# Fitting an antibody to the helices of FlhD

How does a binder cover a surface where greasy side chains sit right beside charged ones? Burying a leucine is usually favorable, but stripping water from a neighboring glutamate is costly unless a polar partner takes its place. That was the problem posed by this largely helical site on the flagellar transcriptional regulator FlhD from Paraburkholderia.

The target sequence was: MQDRTLTKKSDSLQAIAAFNQSYLLLAQRMLAEDREQAKRALGLSDSMATRICSLTASEIEVLAESSDVICQFRVDAAPGRA

The starting antibody Fv was: VH: QVQLVQSGAEVKKPGSSVKVSCKASGGSIISLMISWVRQAPGQGLEWMGWIIALFGKTNYAQKFQGRVIITADESSNTAYMELNSLKSEDTAVYYCAKYSVLKDPKEGEKTSAAIGIWGQGTMVTVSS VL: DIVLTQTPLSLPVSLGDQASISCRSSQSLLDSNGDNYLHWYLQKPGQSPKLLIYKASNRASGVPDRFSGSGSGTDFTLKISRVEAEDLGVYFCSQDVLRSPLTFGAGTKLELK

Structure prediction before any mutation:
């Protein structure tokens, strides 16, 4: 019988991967259309924007498989103000 | 396409540290997910940790927590694994390896990620 | 950590034999999407490991169809329908069901009788 705890963790990792992939693809599209607006809208530093733009589709698929959501809620010290 | 080339063999004394390099070509190291795996002579494979430099994220095997530091340097396109407080049982070949996207074209857009490309290995010998 | 137990540890064969290698996991490697996070590697003498099979049953690019993987959950098998000289070496199973930690089986040495 499957370990229910392990299955729940694996399902969450799959959902995180799908979210991360959608985010990275969206970020690339926005940066290609208007880099400065995309940086403000996504809260990205210039160096991060450059790095995201350089990702290949294969790299995005691998990096999306990370164990954490790659973006976070914007708060009083919002991302991109640095 | 991406290739990983590691630094040469090293001989170290107990209590010292070693830093093995892993230079990428054909892609940027900052955009890769790199694992470090070691193999003692005549033994199996032991995962040490991984790095995703783009996100500033590392993850270490519990056995090595506190002794291993994995880093990446975008300007030299190189990942590093540093192992401190060396003991004779740390004698091993150390590998860096990247995750690869693995597709089956007949299954449409389905993809998988697994370790697919390995460096050539770096022998580290710890002896008095 | 998830323990992977390979059997046998040594498998003597003649060229042309069928070979079968087992990997048993201490916990299920199957997710709700039906994917098994179990991979097979071959390490030939003096070389780095090379990926053969990913997610239990998918052959990596360039891997001959005489290699097949099967199994689900905790029990997995790698089969070689007709062993060739280039197939000799040590076979490892590996898992990454939670992305980390990664663990490996102890290896199965495929060698000539």
């Amino acid at each position: 019988m499957q370990d229910r705890t392990l299955t729940k963790k694996s399902d969450s990792l799959q959902a995180i991967a799908a979210f991360n992939q959608s985010y990275l693809l969206l970020a690339q599209r926005m940066l290609a259309e208007d880099r400065e607006q995309a940086k403000r809208a996504l809260g990205l530093s210039d160096s991060m924007a450059t790095r995201i733009c350089s990702l290949t589709a294969s790299e995005i698929e691998v990096l999306a498989e990370s164990s954490d959501v790659i973006c976070q809620f914007r708060v009083d010290a919002a991302p991109g103000r640095a | 396409q991406v290739q990983l080339v590691q630094s040469g063999a090293e001989v170290k004394k107990p209590g010292s540290s070693v830093k093995v390099s892993c230079k990428a070509s054909g892609g940027s190291i900052i955009s890769l997910m790199i694992s470090w795996v070691r193999q003692a002579p005549g033994q199996g494979l032991e995962w040490m940790g991984w790095i995703i430099a783009l996100f500033g994220k590392t993850n270490y095997a519990q056995k090595f927590q506190g002794r291993v530091i994995i880093t990446a340097d975008e300007s030299s396109n190189t990942a590093y694994m540093e192992l401190n407080s060396l003991k004779s049982e740390d004698t091993a070949v150390y590998y860096c390896a990247k995750y690869s996207v693995l597709k089956d074209p007949k299954e449409g857009e389905k993809t998988s990620a697994a370790i697919g490309i390995w460096g050539q290995g770096t022998m580290v010998t710890v002896s008095s | 950590d998830i323990v992977l137990t390979q059997t046998p540890l040594s498998l003597p064969v003649s060229l042309g034999d069928q070979a079968s290698i087992s990997c048993r996991s201490s916990q299920s490697l199957l997710d709700s999407n039906g994917d098994n996070y179990l991979h097979w590697y071959l390490q030939k003498p003096g070389q780095s490991p090379k990926l053969l099979i990913y997610k239990a049953s998918n052959r990596a690019s360039g891997v001959p169809d005489r290699f097949s993987g099967s199994g689900s959950g905790t029990d997995f098998t790698l089969k070689i329908s007709r062993v060739e000289a280039e197939d000799l070496g040590v076979y490892f199973c590996s898992q990454d069901v939670l992305r980390s930690p990664l663990t490996f089986g102890a290896g199965t040495k495929l060698e000539l009788k």

All structures and binding outcomes here came from computation, and none was measured. Numbering runs sequentially along each chain rather than by an antibody scheme. Binder residues carry the label VH or VL, and unlabelled residues belong to the target.

At the outset, VH lay against the stretch from M48 to I70, while VL mainly met the helix running from L6 to Q14. Each mutation was made on the working design, meaning the best one so far, and judged against it.

## The VL loops along the N-terminal helix

The first design carried VL S32Y, replacing a CDR-L1 serine that hydrogen-bonded to D11. Predicted affinity fell. The tyrosine variant could not be placed reliably, so a poor fit for the bulky ring was only a guess at the cause.

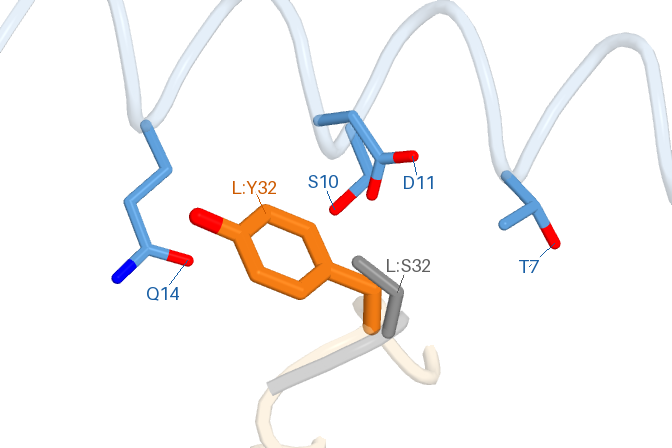
VL S32Y is shown with the old side chain in gray, the new one in orange, and target residues T7, S10, D11 and Q14 in blue. Each close-up shows one of several predicted models, with close polar atoms joined by dashes; the text counts only contacts that most of the models share.

In CDR-L3, VL V97S changed a valine that grazed L6, S10 and L13. The modelled interface deteriorated sharply, and no dependable binding geometry emerged. Such light contacts hardly explained so large a loss, although the valine may have helped shape its loop.

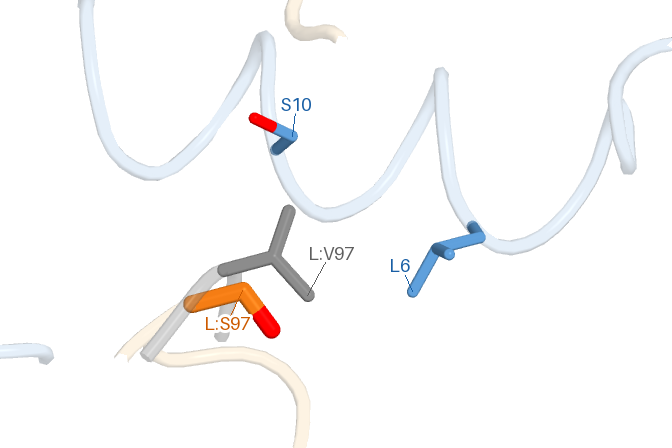
VL V97S is laid onto the earlier design's pose, beside target L6 and S10.

## CDR-H1, CDR-L1 and CDR-H3

VL gave way to VH with the mutation VH S31D, at a CDR-H1 serine that rested against E59 and hydrogen-bonded to it. This was predicted to destabilize the complex severely. The new arrangement was uncertain, but repulsion between the aspartate and E59 was a likely cause.

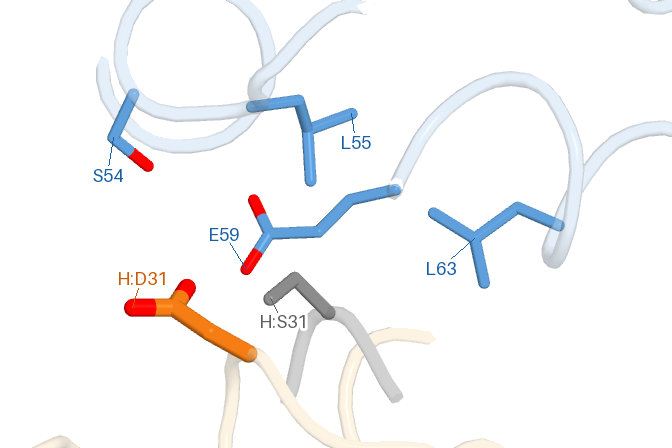
VH S31D appears with target S54, L55, E59 and L63.

The next design, VL L30I, altered a CDR-L1 leucine that had no consistent contact with FlhD. Predicted affinity stayed about level. The isoleucine found no regular partner either, which probably explained the indifference, and the leucine was retained.

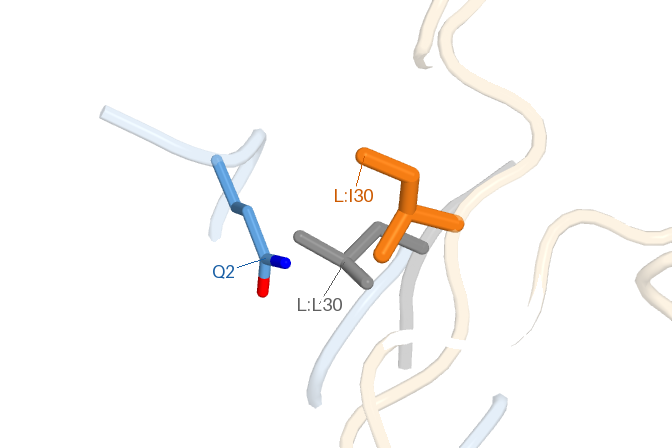
VL L30I is drawn with target Q2.

VH S100M lengthened a CDR-H3 serine that only brushed V62. The modelled interface was essentially unchanged. Despite its reach, methionine made the same marginal contact, suggesting that the added length found nothing useful to cover. It was not kept.

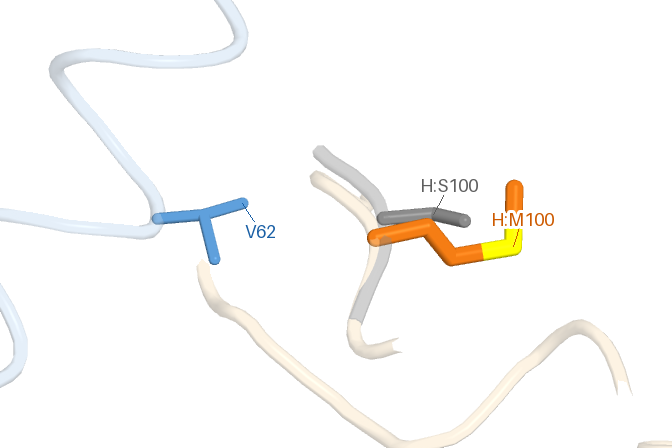
VH S100M is shown beside target V62.

## Around D11, L13 and D68

VL S32K put a lysine in place of the serine that hydrogen-bonded to D11. Predicted affinity held roughly steady, and the serine stayed. The lysine lay against D11 without forming a salt bridge, so it may simply have traded one modest interaction for another. Bringing opposite charges together did not guarantee a gain.

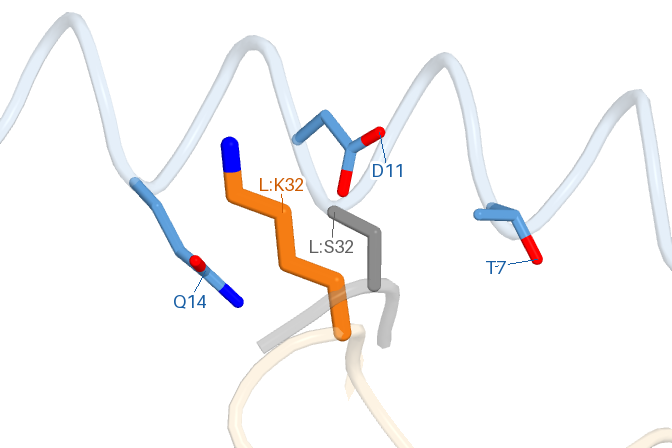
VL S32K appears with target T7, D11 and Q14.

In CDR-L3, VL L98P replaced a leucine nestled among L6, K9 and L13. The modelled interface deteriorated, leaving no trustworthy picture of the new contacts. Proline probably could not cover the same stretch of helix, and its ring may also have constrained the loop unfavorably.

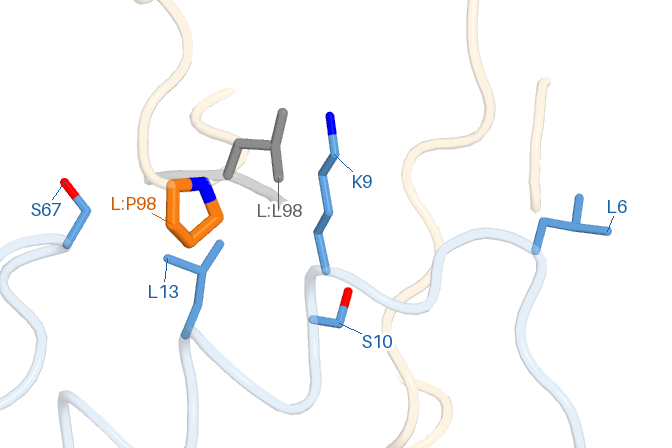
VL L98P is shown with target L6, K9, S10, L13 and S67.

VH K57A trimmed a CDR-H2 lysine that made only glancing contact with D68. Predicted affinity fell. The variant's placement was unresolved, but losing a positive charge near that aspartate could have mattered, since electrostatic attraction extends beyond direct contact.

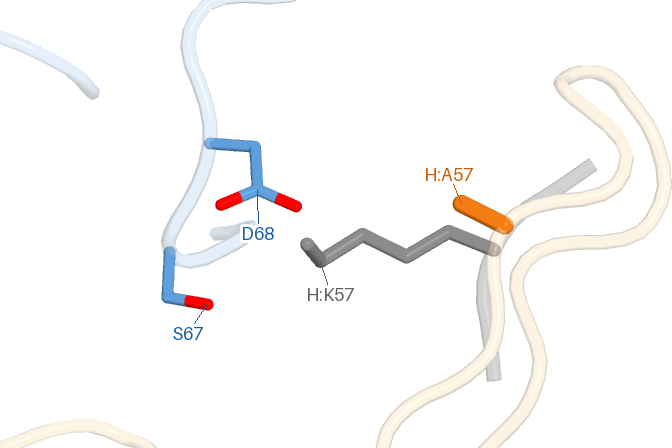
VH K57A is drawn with target S67 and D68.

## The CDR1 loops facing E59 and D11

The starting sequence was still the working design when VH S31K replaced the serine that touched and hydrogen-bonded to E59. Predicted affinity rose, and the mutation was carried forward. The lysine formed a salt bridge with E59, lay along L55 and E59, and donated a hydrogen bond to the backbone of S54. Taken with the aspartate result, this suggested that the position favored a positive charge on a side chain long enough to reach several partners.

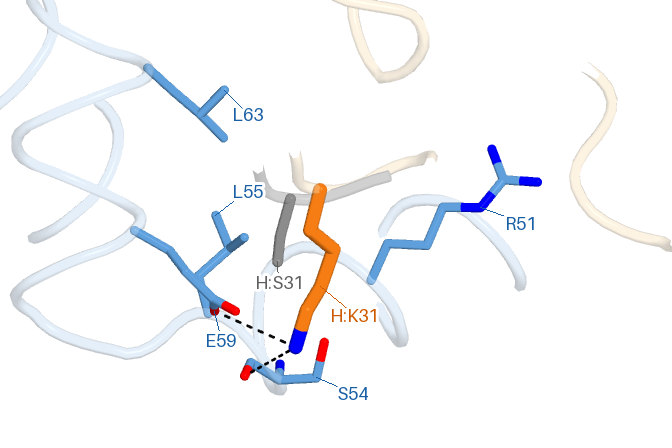
VH S31K appears among target R51, S54, L55, E59 and L63.

On that background, VL S32Y again replaced the serine bonded to D11. The mutation was predicted to destabilize the complex. Tyrosine leaned against D11 without the hydrogen bond, and neighboring VL D31 lost its own hydrogen bond to Q14. The ring seemed to disturb the loop's polar contacts beyond its own position.

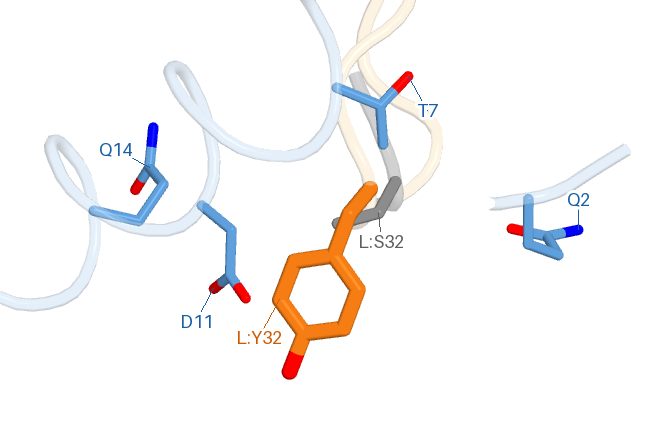
VL S32Y is shown with target Q2, T7, D11 and Q14.

## The nonpolar surface around V62 and L63

VH F55R changed a CDR-H2 phenylalanine that, in the working design, sat against L24, L63 and I70. Predicted affinity fell steeply. No reliable bound arrangement was found for the arginine variant. Those aliphatic side chains could offer a charged group nothing in return for the water it would shed, which was the likely problem.

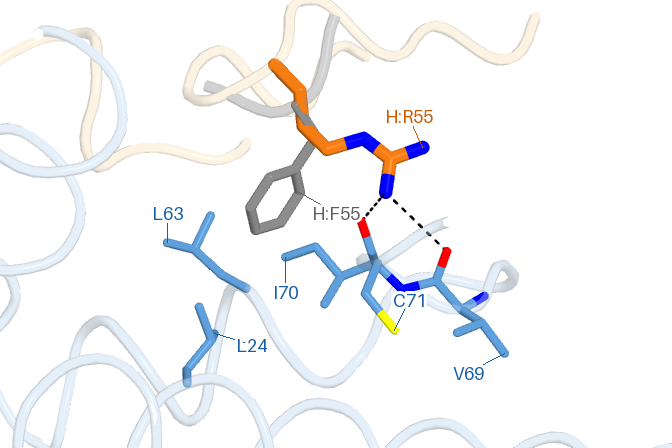
VH F55R is drawn with target L24, L63, V69, I70 and C71.

In CDR-H3, VH A113V enlarged an alanine that just reached V62 and E65. The modelled interface improved, making VH S31K+A113V the working design. Valine made fuller contact with both residues, probably because its extra methyl groups filled space that alanine had left open.

Other contacts shifted too. VL Q27 met L6 and VL L98 met S10, while VH V101 lost contact with V62 and VL R99 lost its hydrogen bond to the E65 backbone. The gain may therefore have reflected a small resettling of the whole interface.

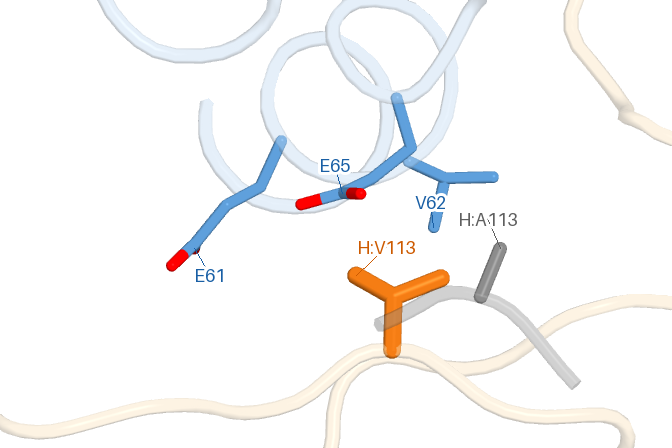
VH A113V appears beside target E61, V62 and E65.

## The polar CDR-L1 edge and the CDR-H2 patch

VL S32Y was then made in this working design, where the serine still hydrogen-bonded to D11. Once more, predicted affinity fell. Tyrosine touched D11 without bonding to it, and VL D31 lost contact with Q14. Because lysine had given up the same hydrogen bond at no clear cost, the rigid bulk of the ring seemed a better explanation than the missing bond alone.

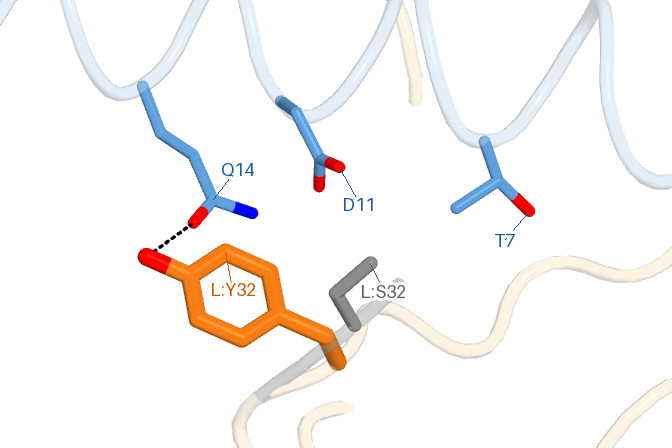
VL S32Y is drawn with target T7, D11 and Q14.

VH F55V put a smaller nonpolar residue in place of the phenylalanine that contacted L24, L63 and I70. The modelled interface deteriorated. Valine kept no consistent contact with the target, and adjacent VH L54 lost its contact with L55. Alongside the arginine result, this implied that the patch needed reach as well as nonpolar character.

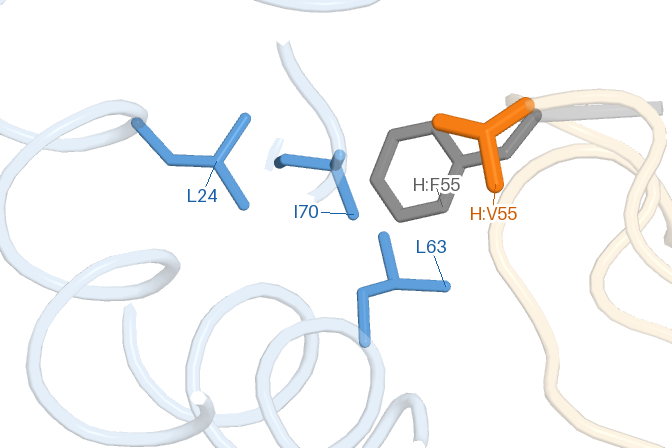
VH F55V is shown with target L24, L63 and I70.

Back in CDR-L1, VL N33Q added a methylene to an asparagine that hydrogen-bonded to Q14. There was little change in predicted affinity, and the asparagine was retained. Glutamine only skimmed Q14, so the original bond may have been worth little, as is common where water can substitute.

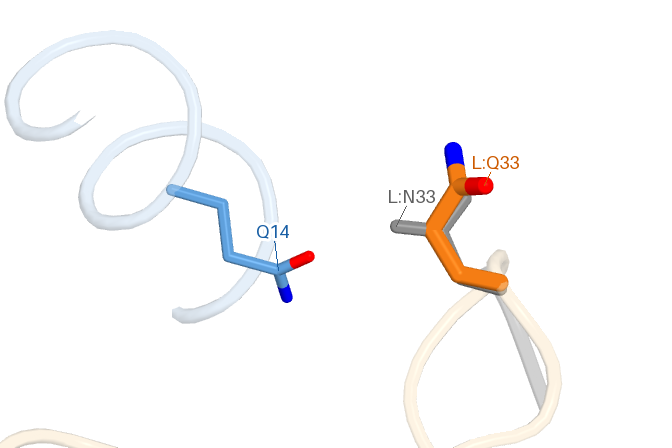
VL N33Q appears beside target Q14.

## The VH loops over V62 and E65

VH M33K replaced a CDR-H1 methionine that by then touched V62 and L63 only lightly. It was predicted to stabilize the complex and joined the working design. The lysine rested on V62 and hydrogen-bonded to the backbone of E65. It probably suited this spot because its hydrocarbon stem could cover the valine while its amino group reached a carbonyl oxygen.

Elsewhere, VH W50 gained contact with S66, as did VL R99 with L13. VL D31 lost its hydrogen bond and contact with Q14 and came close to the similarly charged D11, so the net gain apparently carried some local cost.

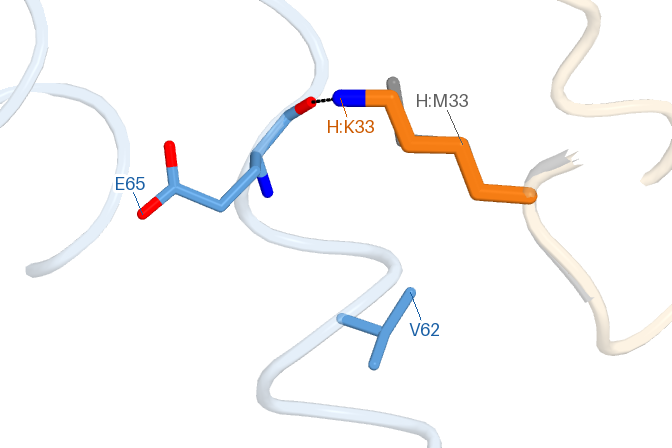
VH M33K is drawn with target V62 and E65.

VH S100T added a methyl group to the CDR-H3 serine at the fringe of V62. The modelled interface neither improved nor deteriorated appreciably, and the serine stayed. Threonine, like methionine earlier, merely grazed V62, suggesting that this side chain contributed little to the interface.

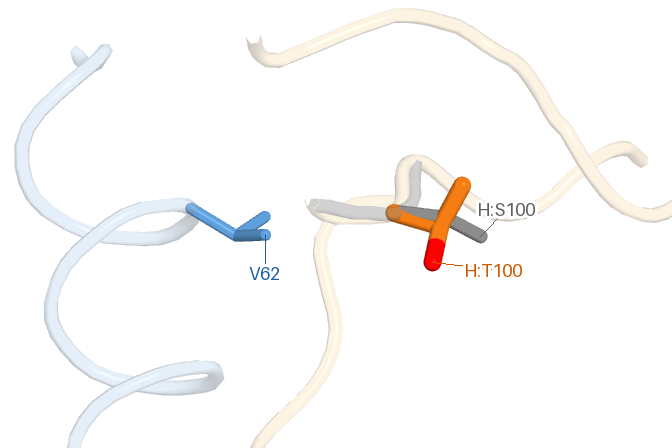
VH S100T is shown beside target V62.

## The interface as a whole

The best design overall was VH S31K+M33K+A113V, with VL unchanged. Its predicted affinity had risen far above that of the start, and its interface was modelled with confidence.

Its sequence was: VH: QVQLVQSGAEVKKPGSSVKVSCKASGGSIIKLKISWVRQAPGQGLEWMGWIIALFGKTNYAQKFQGRVIITADESSNTAYMELNSLKSEDTAVYYCAKYSVLKDPKEGEKTSVAIGIWGQGTMVTVSS VL: DIVLTQTPLSLPVSLGDQASISCRSSQSLLDSNGDNYLHWYLQKPGQSPKLLIYKASNRASGVPDRFSGSGSGTDFTLKISRVEAEDLGVYFCSQDVLRSPLTFGAGTKLELK

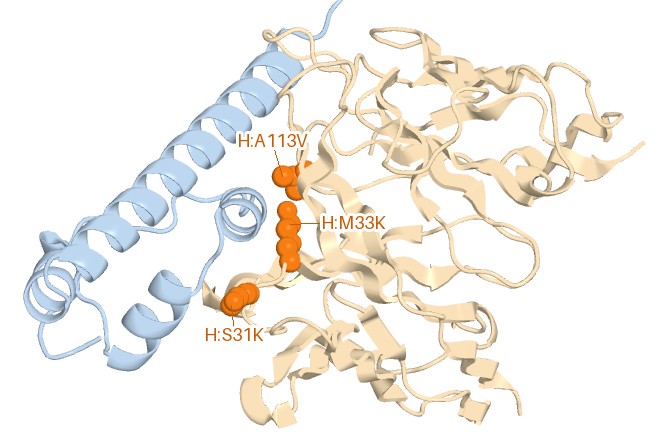
The whole final complex shows the target in pale blue and the binder in pale orange, with the side chains of VH S31K+M33K+A113V as orange spheres.

What, then, did this target want? The predictions favored long, positively charged side chains where they could reach a specific oxygen partner. In the final model, VH K31 paired with E59, VH K33 bonded to the E65 backbone, and VH K57 formed a salt bridge with D68. Salt bridges from VL R99 to E65 and from VH E74 to R51 were also present, though neither position was mutated.

Among those polar anchors, the predictions favored nonpolar side chains sized to their sites: a large ring at VH F55 against L24, L63 and I70, and a compact branch at VH V113 over V62. On the N-terminal helix, they favored keeping VL V97 and VL L98, with a small hydrogen-bonding residue at VL S32, where lysine was also tolerated.

They argued against an acid facing E59, a charged or small replacement for VH F55, and removal of the lysine near D68. In VL, the substitutions to avoid were tyrosine at 32, serine at 97 and proline at 98. The mutations tried at VH S100, VL L30 and VL N33 made little difference. Predicted affinity rose where a new VH side chain engaged the stretch from S54 to E65 more fully, with chemistry that matched its neighbors.